# Mutations at the interface of a nanobody and an HTH arsR-type domain protein

The target is an HTH arsR-type domain-containing protein from unclassified Candidatus Riflebacteria.

Target sequence: MAEKKKKRPATDAAVSLKCEFCKKIGSYYTVDYHHDHVPPEEFEKFRVIYDEGFYFSIIRCRRCRTIYKRNRYVDNEICNESDEDVYLELSEEALADLLQFYKNKAKEFKSEIHRRLSGKISSLSRDEKAVINIFCKCKKDQLSIYGLMEKAKGPLKSALEAPLKSLIDKGVLKTFEIGTIIYYRIVDER

Starting nanobody (VHH), numbered sequentially along the chain: QVQLQESGGGLVQAGGSLRLSCAASEHMFITMPLGWFRQAPGKEREFVAAINEPGTKTYYADSVKGRFTISRDNAKRTQYLQMSSLKPEDTAVYYCAARGWFGLSPSESDYDYWGQGTQVTVSS

The two are predicted to dock like this:
Amino acid sequence: MAEKKKKRPATDAAVSLKCEFCKKIGSYYTVDYHHDHVPPEEFEKFRVIYDEGFYFSIIRCRRCRTIYKRNRYVDNEICNESDEDVYLELSEEALADLLQFYKNKAKEFKSEIHRRLSGKISSLSRDEKAVINIFCKCKKDQLSIYGLMEKAKGPLKSALEAPLKSLIDKGVLKTFEIGTIIYYRIVDER
Amino acid sequence: QVQLQESGGGLVQAGGSLRLSCAASEHMFITMPLGWFRQAPGKEREFVAAINEPGTKTYYADSVKGRFTISRDNAKRTQYLQMSSLKPEDTAVYYCAARGWFGLSPSESDYDYWGQGTQVTVSS
């Protein structure tokens, strides 16, 4: 049984039509975990445009191209309400602003990290630079060993010990502990 | 960079009302939780109110609850603080703030972008 595929007109009239799923979701959608709600499965099929890890991503419907900012586990305790996931529809203009904002924030953070590394950056190995780049991409000046392992790519993922030790020896990183977990921090000399 | 500009401050008699506005030029403003803070002379800046991205959830400091209303108009990229039943102790510089993360927060350290402030003076 085959349905005839309709050709879309090449006019603006076909722009911005939502598929049936995105019509149901609307421009603002929540999933309330305290009432046994789960996210609709359809969201897992969306294209991931931007990913900040577990708590935050930007996704796009593959059918109608509707864009959502997905915020996970939004804490509503100050409103005396339960935690929820929030899906907020974005315009193309808002998406462009956000992507530029995150790009600029990464640049600003990278510049700050390079300031802290002043005089040492040229002596870093490829693996040491890759480790520093993880901090820049995360936009954090400290990460746990688990955060580093999660973001490390390829061979570095199983070989973090040597560059981490070398960066400590060079005075680029310090360690500290929270509980039993080791953290690595980029040294900030004033 | 998100740029925020407050307006609507001024002198008002106790018991009066005033509406503050805060506008941004960037479209991404609509994706940010927003807040209002205030600072009286010689005091630390304190939380006043917060509002989530779509404007469906709000939170207020106890000292202003029932008297102040935070709202936002995302089409105009503007948030508002409607202040009623004003008291001399409401006298302060009021700051608009935007959060680069999600969720409501009363902590000023959770806000990434700030306006320059607008003075509100309540005479007895």

All structures and outcomes below are computed predictions, and none has been tested by experiment.

## The CDR2 loop and the front of CDR3

After P54->K/W101->S, the binder is predicted to show a large loss in affinity relative to the starting design, which serves as the reference until a variant improves on it. In that design, P54 of CDR2 rests against target Y28, and W101 of CDR3 against target Y55. The variant cannot be placed reliably on the target. Replacing both rings with polar side chains plausibly costs nonpolar packing, though this variant does not separate the two effects.

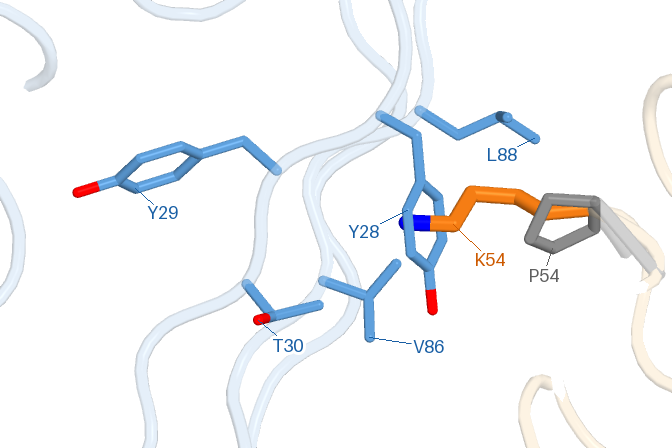
P54->K laid onto the reference pose near target Y28, T30, V86 and L88, with the old side chain gray, the new one orange and target residues blue. Dashes in these pictures mark polar contacts in a single prediction; the discussion ignores those that don't recur across predictions.

With G100->V, the modelled association with the target seems to hold. Binder G100 has no stable contact, whereas the valine lies against target F101 and Y102 and forms a backbone hydrogen bond to target K69. Binder T31 also reaches target L90, but binder H27 loses its backbone hydrogen bond to target D97. These changes may offset one another, and the reference is unchanged.

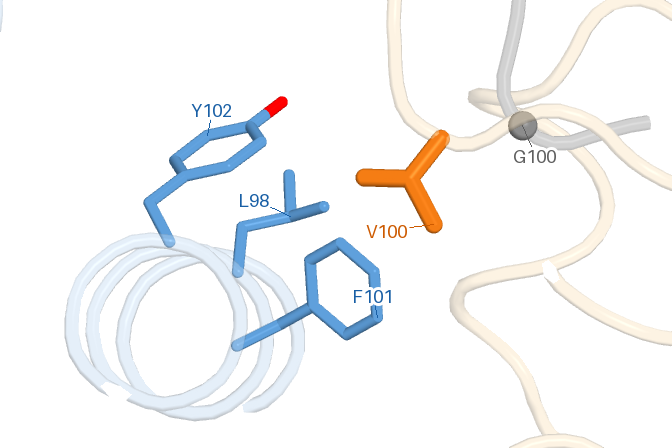
G100->V with target L98, F101 and Y102.

R99->L is worth a look because it is predicted to impair binding. This CDR3 arginine has no consistent partner on the target, and the variant yields no dependable pose, so the contacts do not explain the loss. The reference stays as it is.

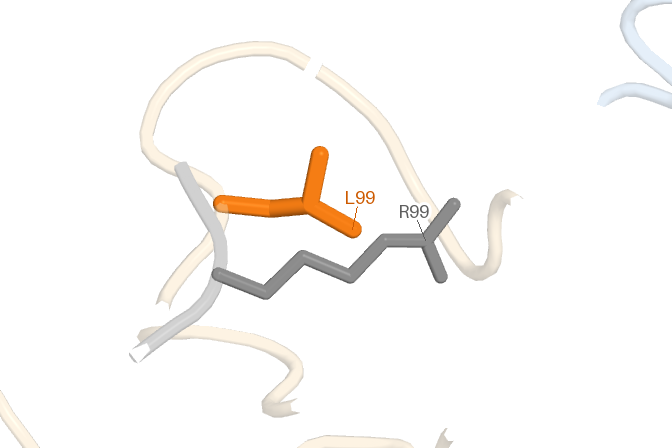
R99->L, with no target residue near enough to be drawn.

Predicted affinity for the P54->K/W101->Y variant goes down. The mutations again replace the binder residues that meet target Y28 and Y55, and the resulting pose is uncertain. The loss is smaller than when serine accompanies the same lysine, which suggests that binder position 101 prefers an aromatic ring. Neither mutation is kept.

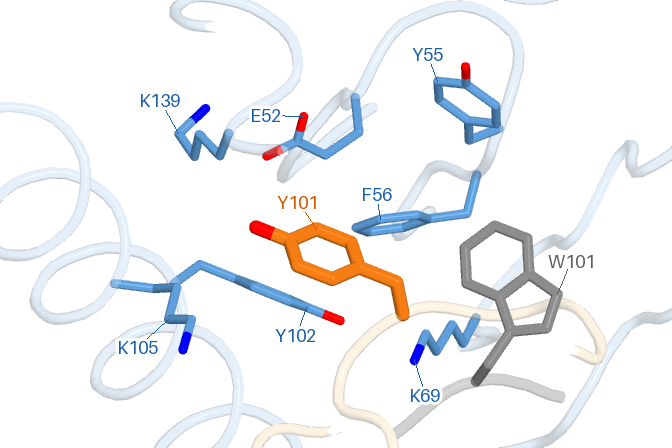
W101->Y among target E52, Y55, F56, Y102, K105 and K139.

## The middle of CDR3 and the flanking loops

After Y59->R/L104->Y, the binder is expected to lose affinity relative to the reference. Y59 in CDR2 and L104 in CDR3 both start against target I78. The arginine finds no lasting contact, while the new tyrosine meets target Y73 in a shifted pose. Binder E53 gains a hydrogen bond to target Y73 and binder W101 reaches target E52 and K139, but binder H27 loses its backbone bond to target D97. The new contacts apparently fail to repay those lost, and the pair is dropped.

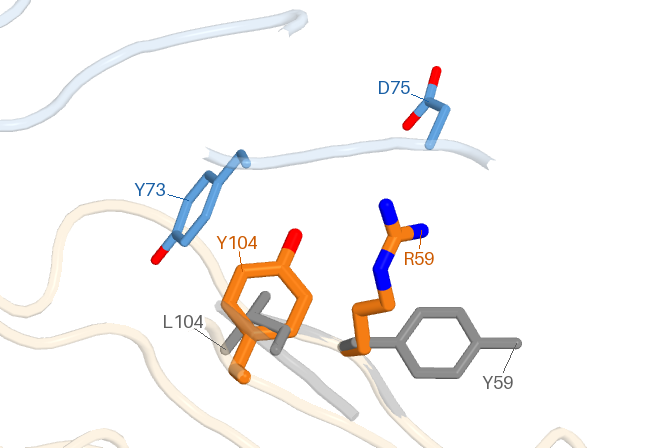
Y59->R/L104->Y near target Y73 and D75, with the old binder laid onto the new pose.

With G103->P, the computed association seems to deteriorate. G103 in CDR3 only grazes target V74, and no reliable pose emerges for the proline variant. Proline restricts the backbone far more than glycine does, so the loop may need a shape that it cannot adopt. The glycine stays.

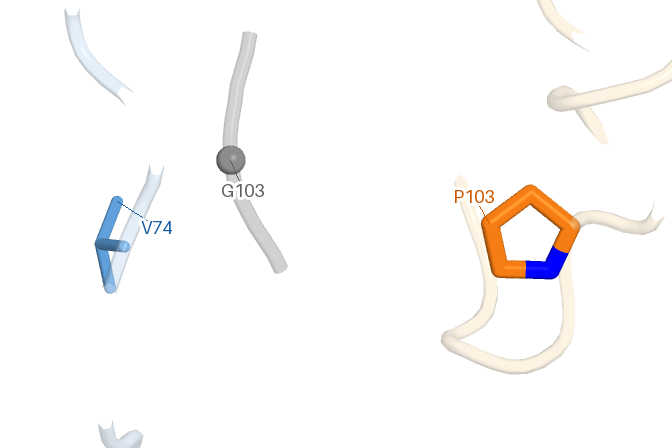
G103->P laid onto the reference pose beside target V74.

H27->P merits attention because it impairs predicted binding. H27 in CDR1 lies against target E93 and A94 and makes a backbone hydrogen bond to D97 in a target helix. The variant's placement is unresolved, but proline lacks both the imidazole ring and a backbone NH, and either difference could matter here. The histidine is retained.

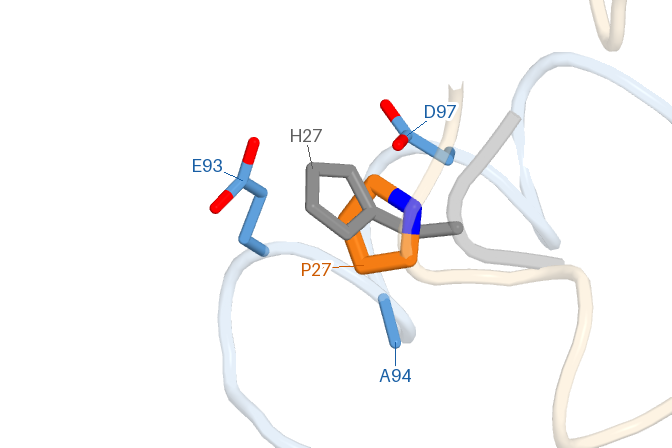
H27->P with target E93, A94 and D97.

Predicted affinity for the T56->N/L104->H variant falls. T56 in CDR2 brushes target Y28, whereas the asparagine holds no contact. Binder position 104 exchanges its packing against target I78 for a glancing touch on target V74. As the pose shifts, binder K57 settles against target E84 and binder W101 against target K139, while binder H27 loses its bond to target D97. Both replacements of binder L104 thus give up an aliphatic contact, a possible shared cost, although neither occurs alone. The reference stands.

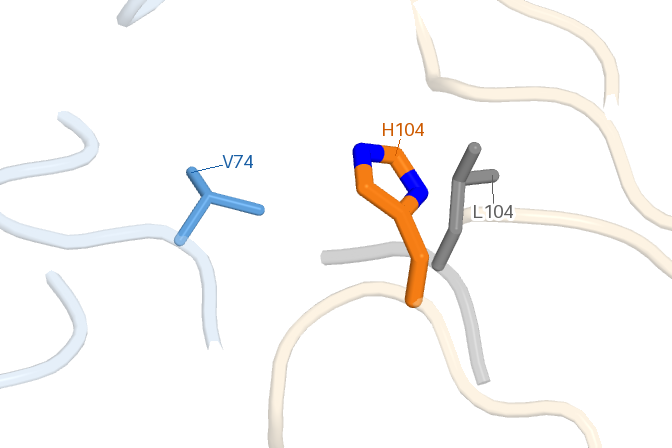
L104->H near target V74, with the old binder laid onto the new pose.

## The helix-facing positions and the interface rim

After M32->L/Y113->Q, the binder is predicted to have lower affinity than the reference. M32 in CDR1 has no persistent contact, but Y113 in CDR3 leans on the helical target residue F101. Glutamine would remove that aromatic pairing, and leucine might alter how CDR1 is supported. Without a trustworthy pose or separate variants, the cause remains open, and both are discarded.

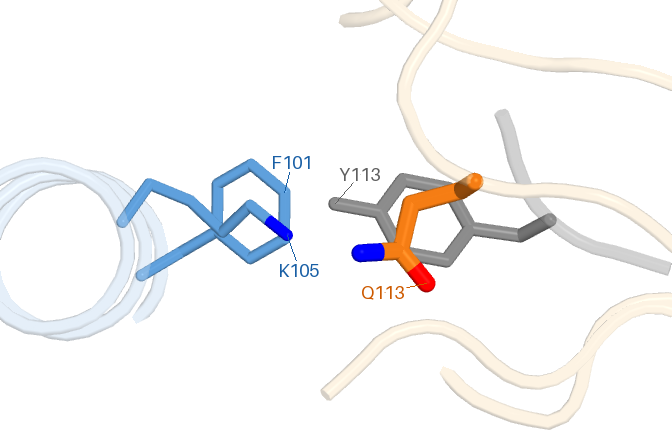
Y113->Q with target F101 and K105.

With N52->T, the modelled association appears to weaken. N52 in CDR2 makes no steady contact in the reference, and the variant has no well-defined pose, so the contacts offer no explanation. A branched side chain might disturb the loop itself. The asparagine remains.

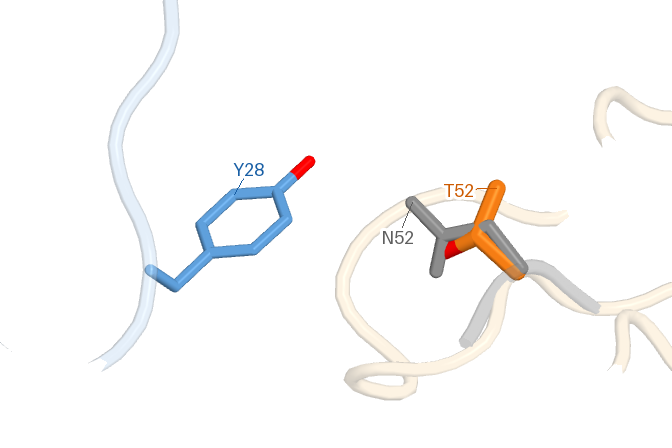
N52->T laid onto the reference pose near target Y28.

I30->V/G103->D is of interest because it is predicted to impair binding severely. I30 in CDR1 only skims target L88 and A94, as binder G103 does target V74, and the variant cannot be positioned with confidence. Both variants that replace this glycine fare worse, consistent with a need for flexibility or small size, although the valine may contribute here. Neither mutation is carried forward.

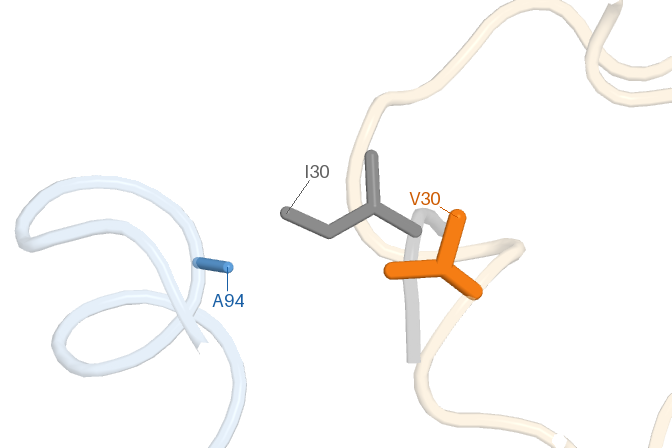
I30->V beside target A94.

Predicted affinity for the G100->V/Y113->I variant goes up. Contact with target F101 passes from one end of CDR3 to the other: V100 now lies against the ring, while I113 gives up the contact that tyrosine made. Binder E26 also gains packing against target D97, and binder T31 against target L88. Since G100->V alone is about neutral, Y113->I appears to help when the valine is present, perhaps by easing crowding around target F101. This variant becomes the reference.

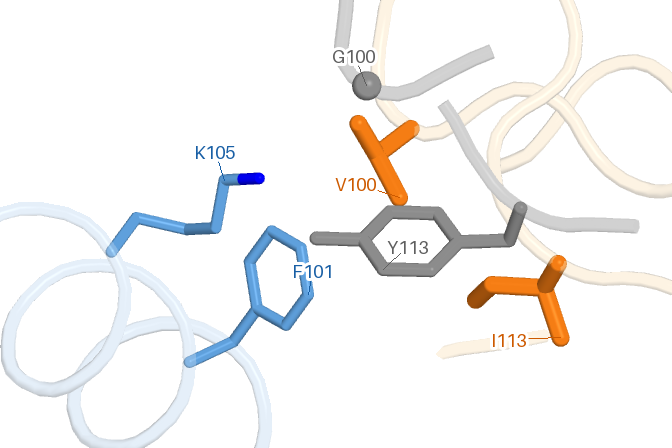
G100->V/Y113->I with target F101 and K105.

After R99->L on this background, the binder is predicted to gain affinity over the reference. Neither side chain holds a contact with the target, but the pose moves. Binder M32 now meets target F101, binder N52 hydrogen-bonds to target E84, and binder P54 reaches target V86. Target D97 loses its packing with binder E26 and its backbone bonds with binder H27 and M28. The same mutation is unfavorable in the starting design, so its effect is probably indirect and dependent on the altered CDR3. L99 joins V100 and I113 in the reference.

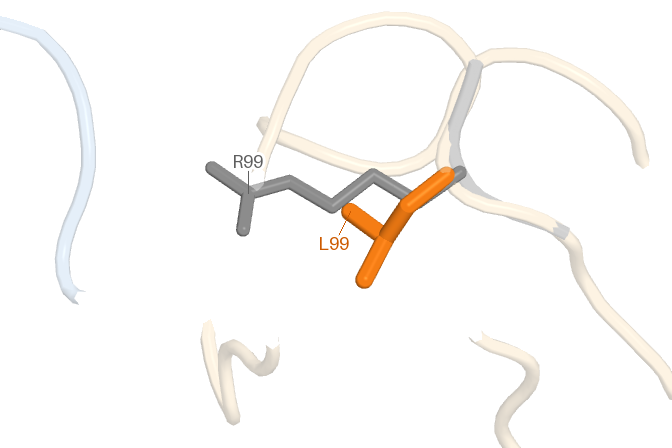
R99->L with the old binder laid onto the new pose and no target residue close enough to be drawn.

## The target loop around E81

With P106->S, the computed association seems to improve. P106 in CDR3, which touches target I78 in the starting design, has no stable contact in the current reference. Serine hydrogen-bonds to target E81 through both backbone and side chain. It supplies an NH and a hydroxyl that proline lacks, and such donors plausibly suit this acidic loop residue. The reference now includes S106.

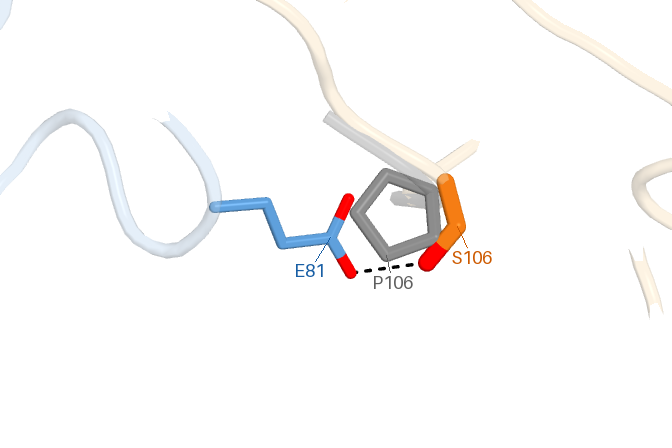
P106->S with target E81.

S105->A deserves a look because it sharply impairs predicted binding. S105 in CDR3 makes only marginal contact with target E81, and the alanine just reaches target N76 in a shifted pose. Binder I113 gains contact with target F101, and binder E53 is no longer close to the like charge of target E84. These seemingly helpful changes do not explain the loss. The serine hydroxyl may help to shape CDR3, and it is kept.

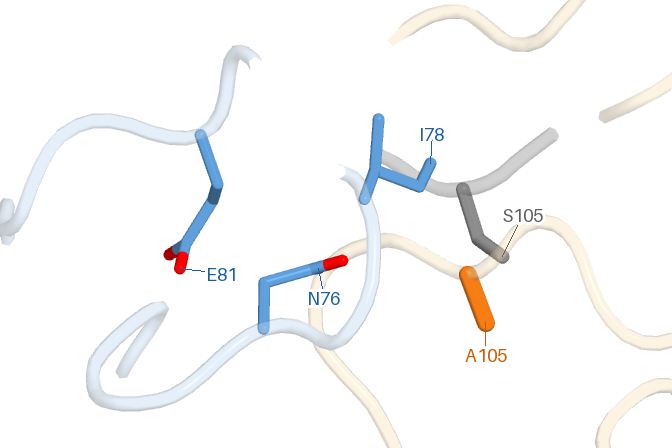
S105->A with target N76, I78 and E81.

## Contacts around target Y55 and A94

Predicted affinity for the Y59->D/F102->M variant declines. In the reference, F102 of CDR3 sits against target Y55, K139 and K140. Methionine keeps target Y55 and K140 and adds C79 and N80, but loses K139. Binder position 59 has no firm contact before or after. A flat ring may fill this site better than a flexible chain, or aspartate may be unwelcome on a face that approaches acidic target residues. Neither mutation is adopted.

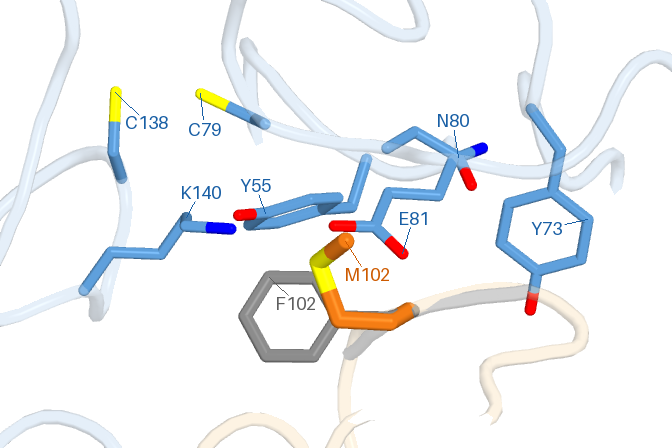
F102->M with target Y55, Y73, C79, N80 and K140.

After H27->N, the binder is expected to show a loss in affinity relative to the reference. The CDR1 histidine rests on target A94, and the smaller asparagine holds no contact, although binder P33 gains one with target Y73. Together with the proline result, this suggests that the histidine ring provides useful packing against the target helix. The reference keeps H27.

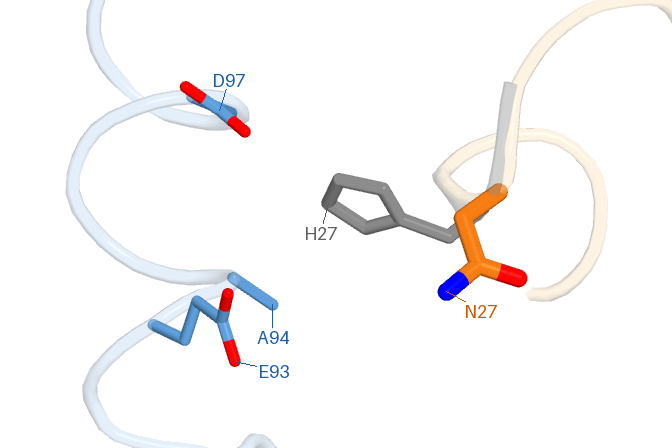
H27->N with target E93, A94 and D97.

## The whole interface

The best design overall is R99->L/G100->V/P106->S/Y113->I. Its predicted binding is far better than that of the starting design, and its interface is modelled with confidence.

Final sequence: QVQLQESGGGLVQAGGSLRLSCAASEHMFITMPLGWFRQAPGKEREFVAAINEPGTKTYYADSVKGRFTISRDNAKRTQYLQMSSLKPEDTAVYYCAALVWFGLSSSESDYDIWGQGTQVTVSS

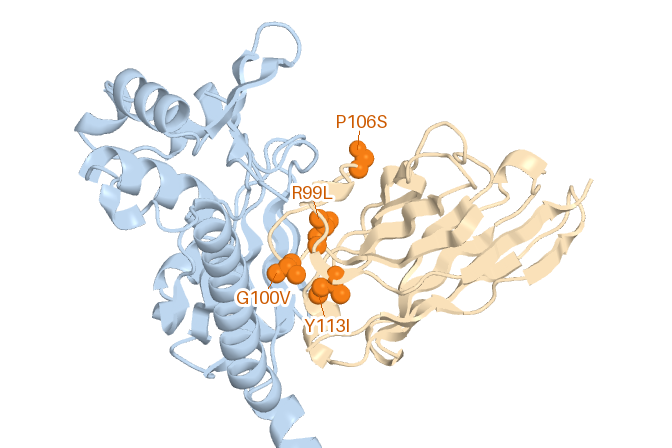
The final complex, with the target pale blue, the binder pale orange and the side chains that differ from the start as orange spheres.

The predictions favor a binder that covers the target's helical face with nonpolar side chains. Binder V2, M28, M32 and V100 gather around target F101, while binder H27 meets target A94 and binder T31 meets target K69 and L98. Aromatic residues appear best in the adjoining part of CDR3: binder W101 lies among target E52, Y55, F56, Y102, K105, A106 and K139, and binder F102 against target Y55, K139 and K140. Leucine at binder position 99 is favored with V100 and I113 in place, although neither it nor I113 makes a steady contact.

On the target's strands and loops, the favored design combines packing with polar pairing. Binder P54 and T56 cover target Y28, and binder E53 hydrogen-bonds to target N71 and Y73 despite the nearby charge of target E84. Binder N52 and S106 offer hydrogen bonds to target E84 and E81, respectively. Salt bridges link binder K57 to target D83 and binder D110 to target K140. Among these polar contacts, the serine at binder position 106 has the most direct support from a single mutation.

The predictions argue against proline or asparagine at binder position 27, threonine at 52, proline at 103 and especially alanine at 105. Paired mutations suggest, less directly, avoiding lysine at binder position 54 and the loss of aromatic rings at 101 and 102. Binder residues with little target contact can still matter greatly, and a mutation disfavored on one background may be favored once the surrounding loop has changed.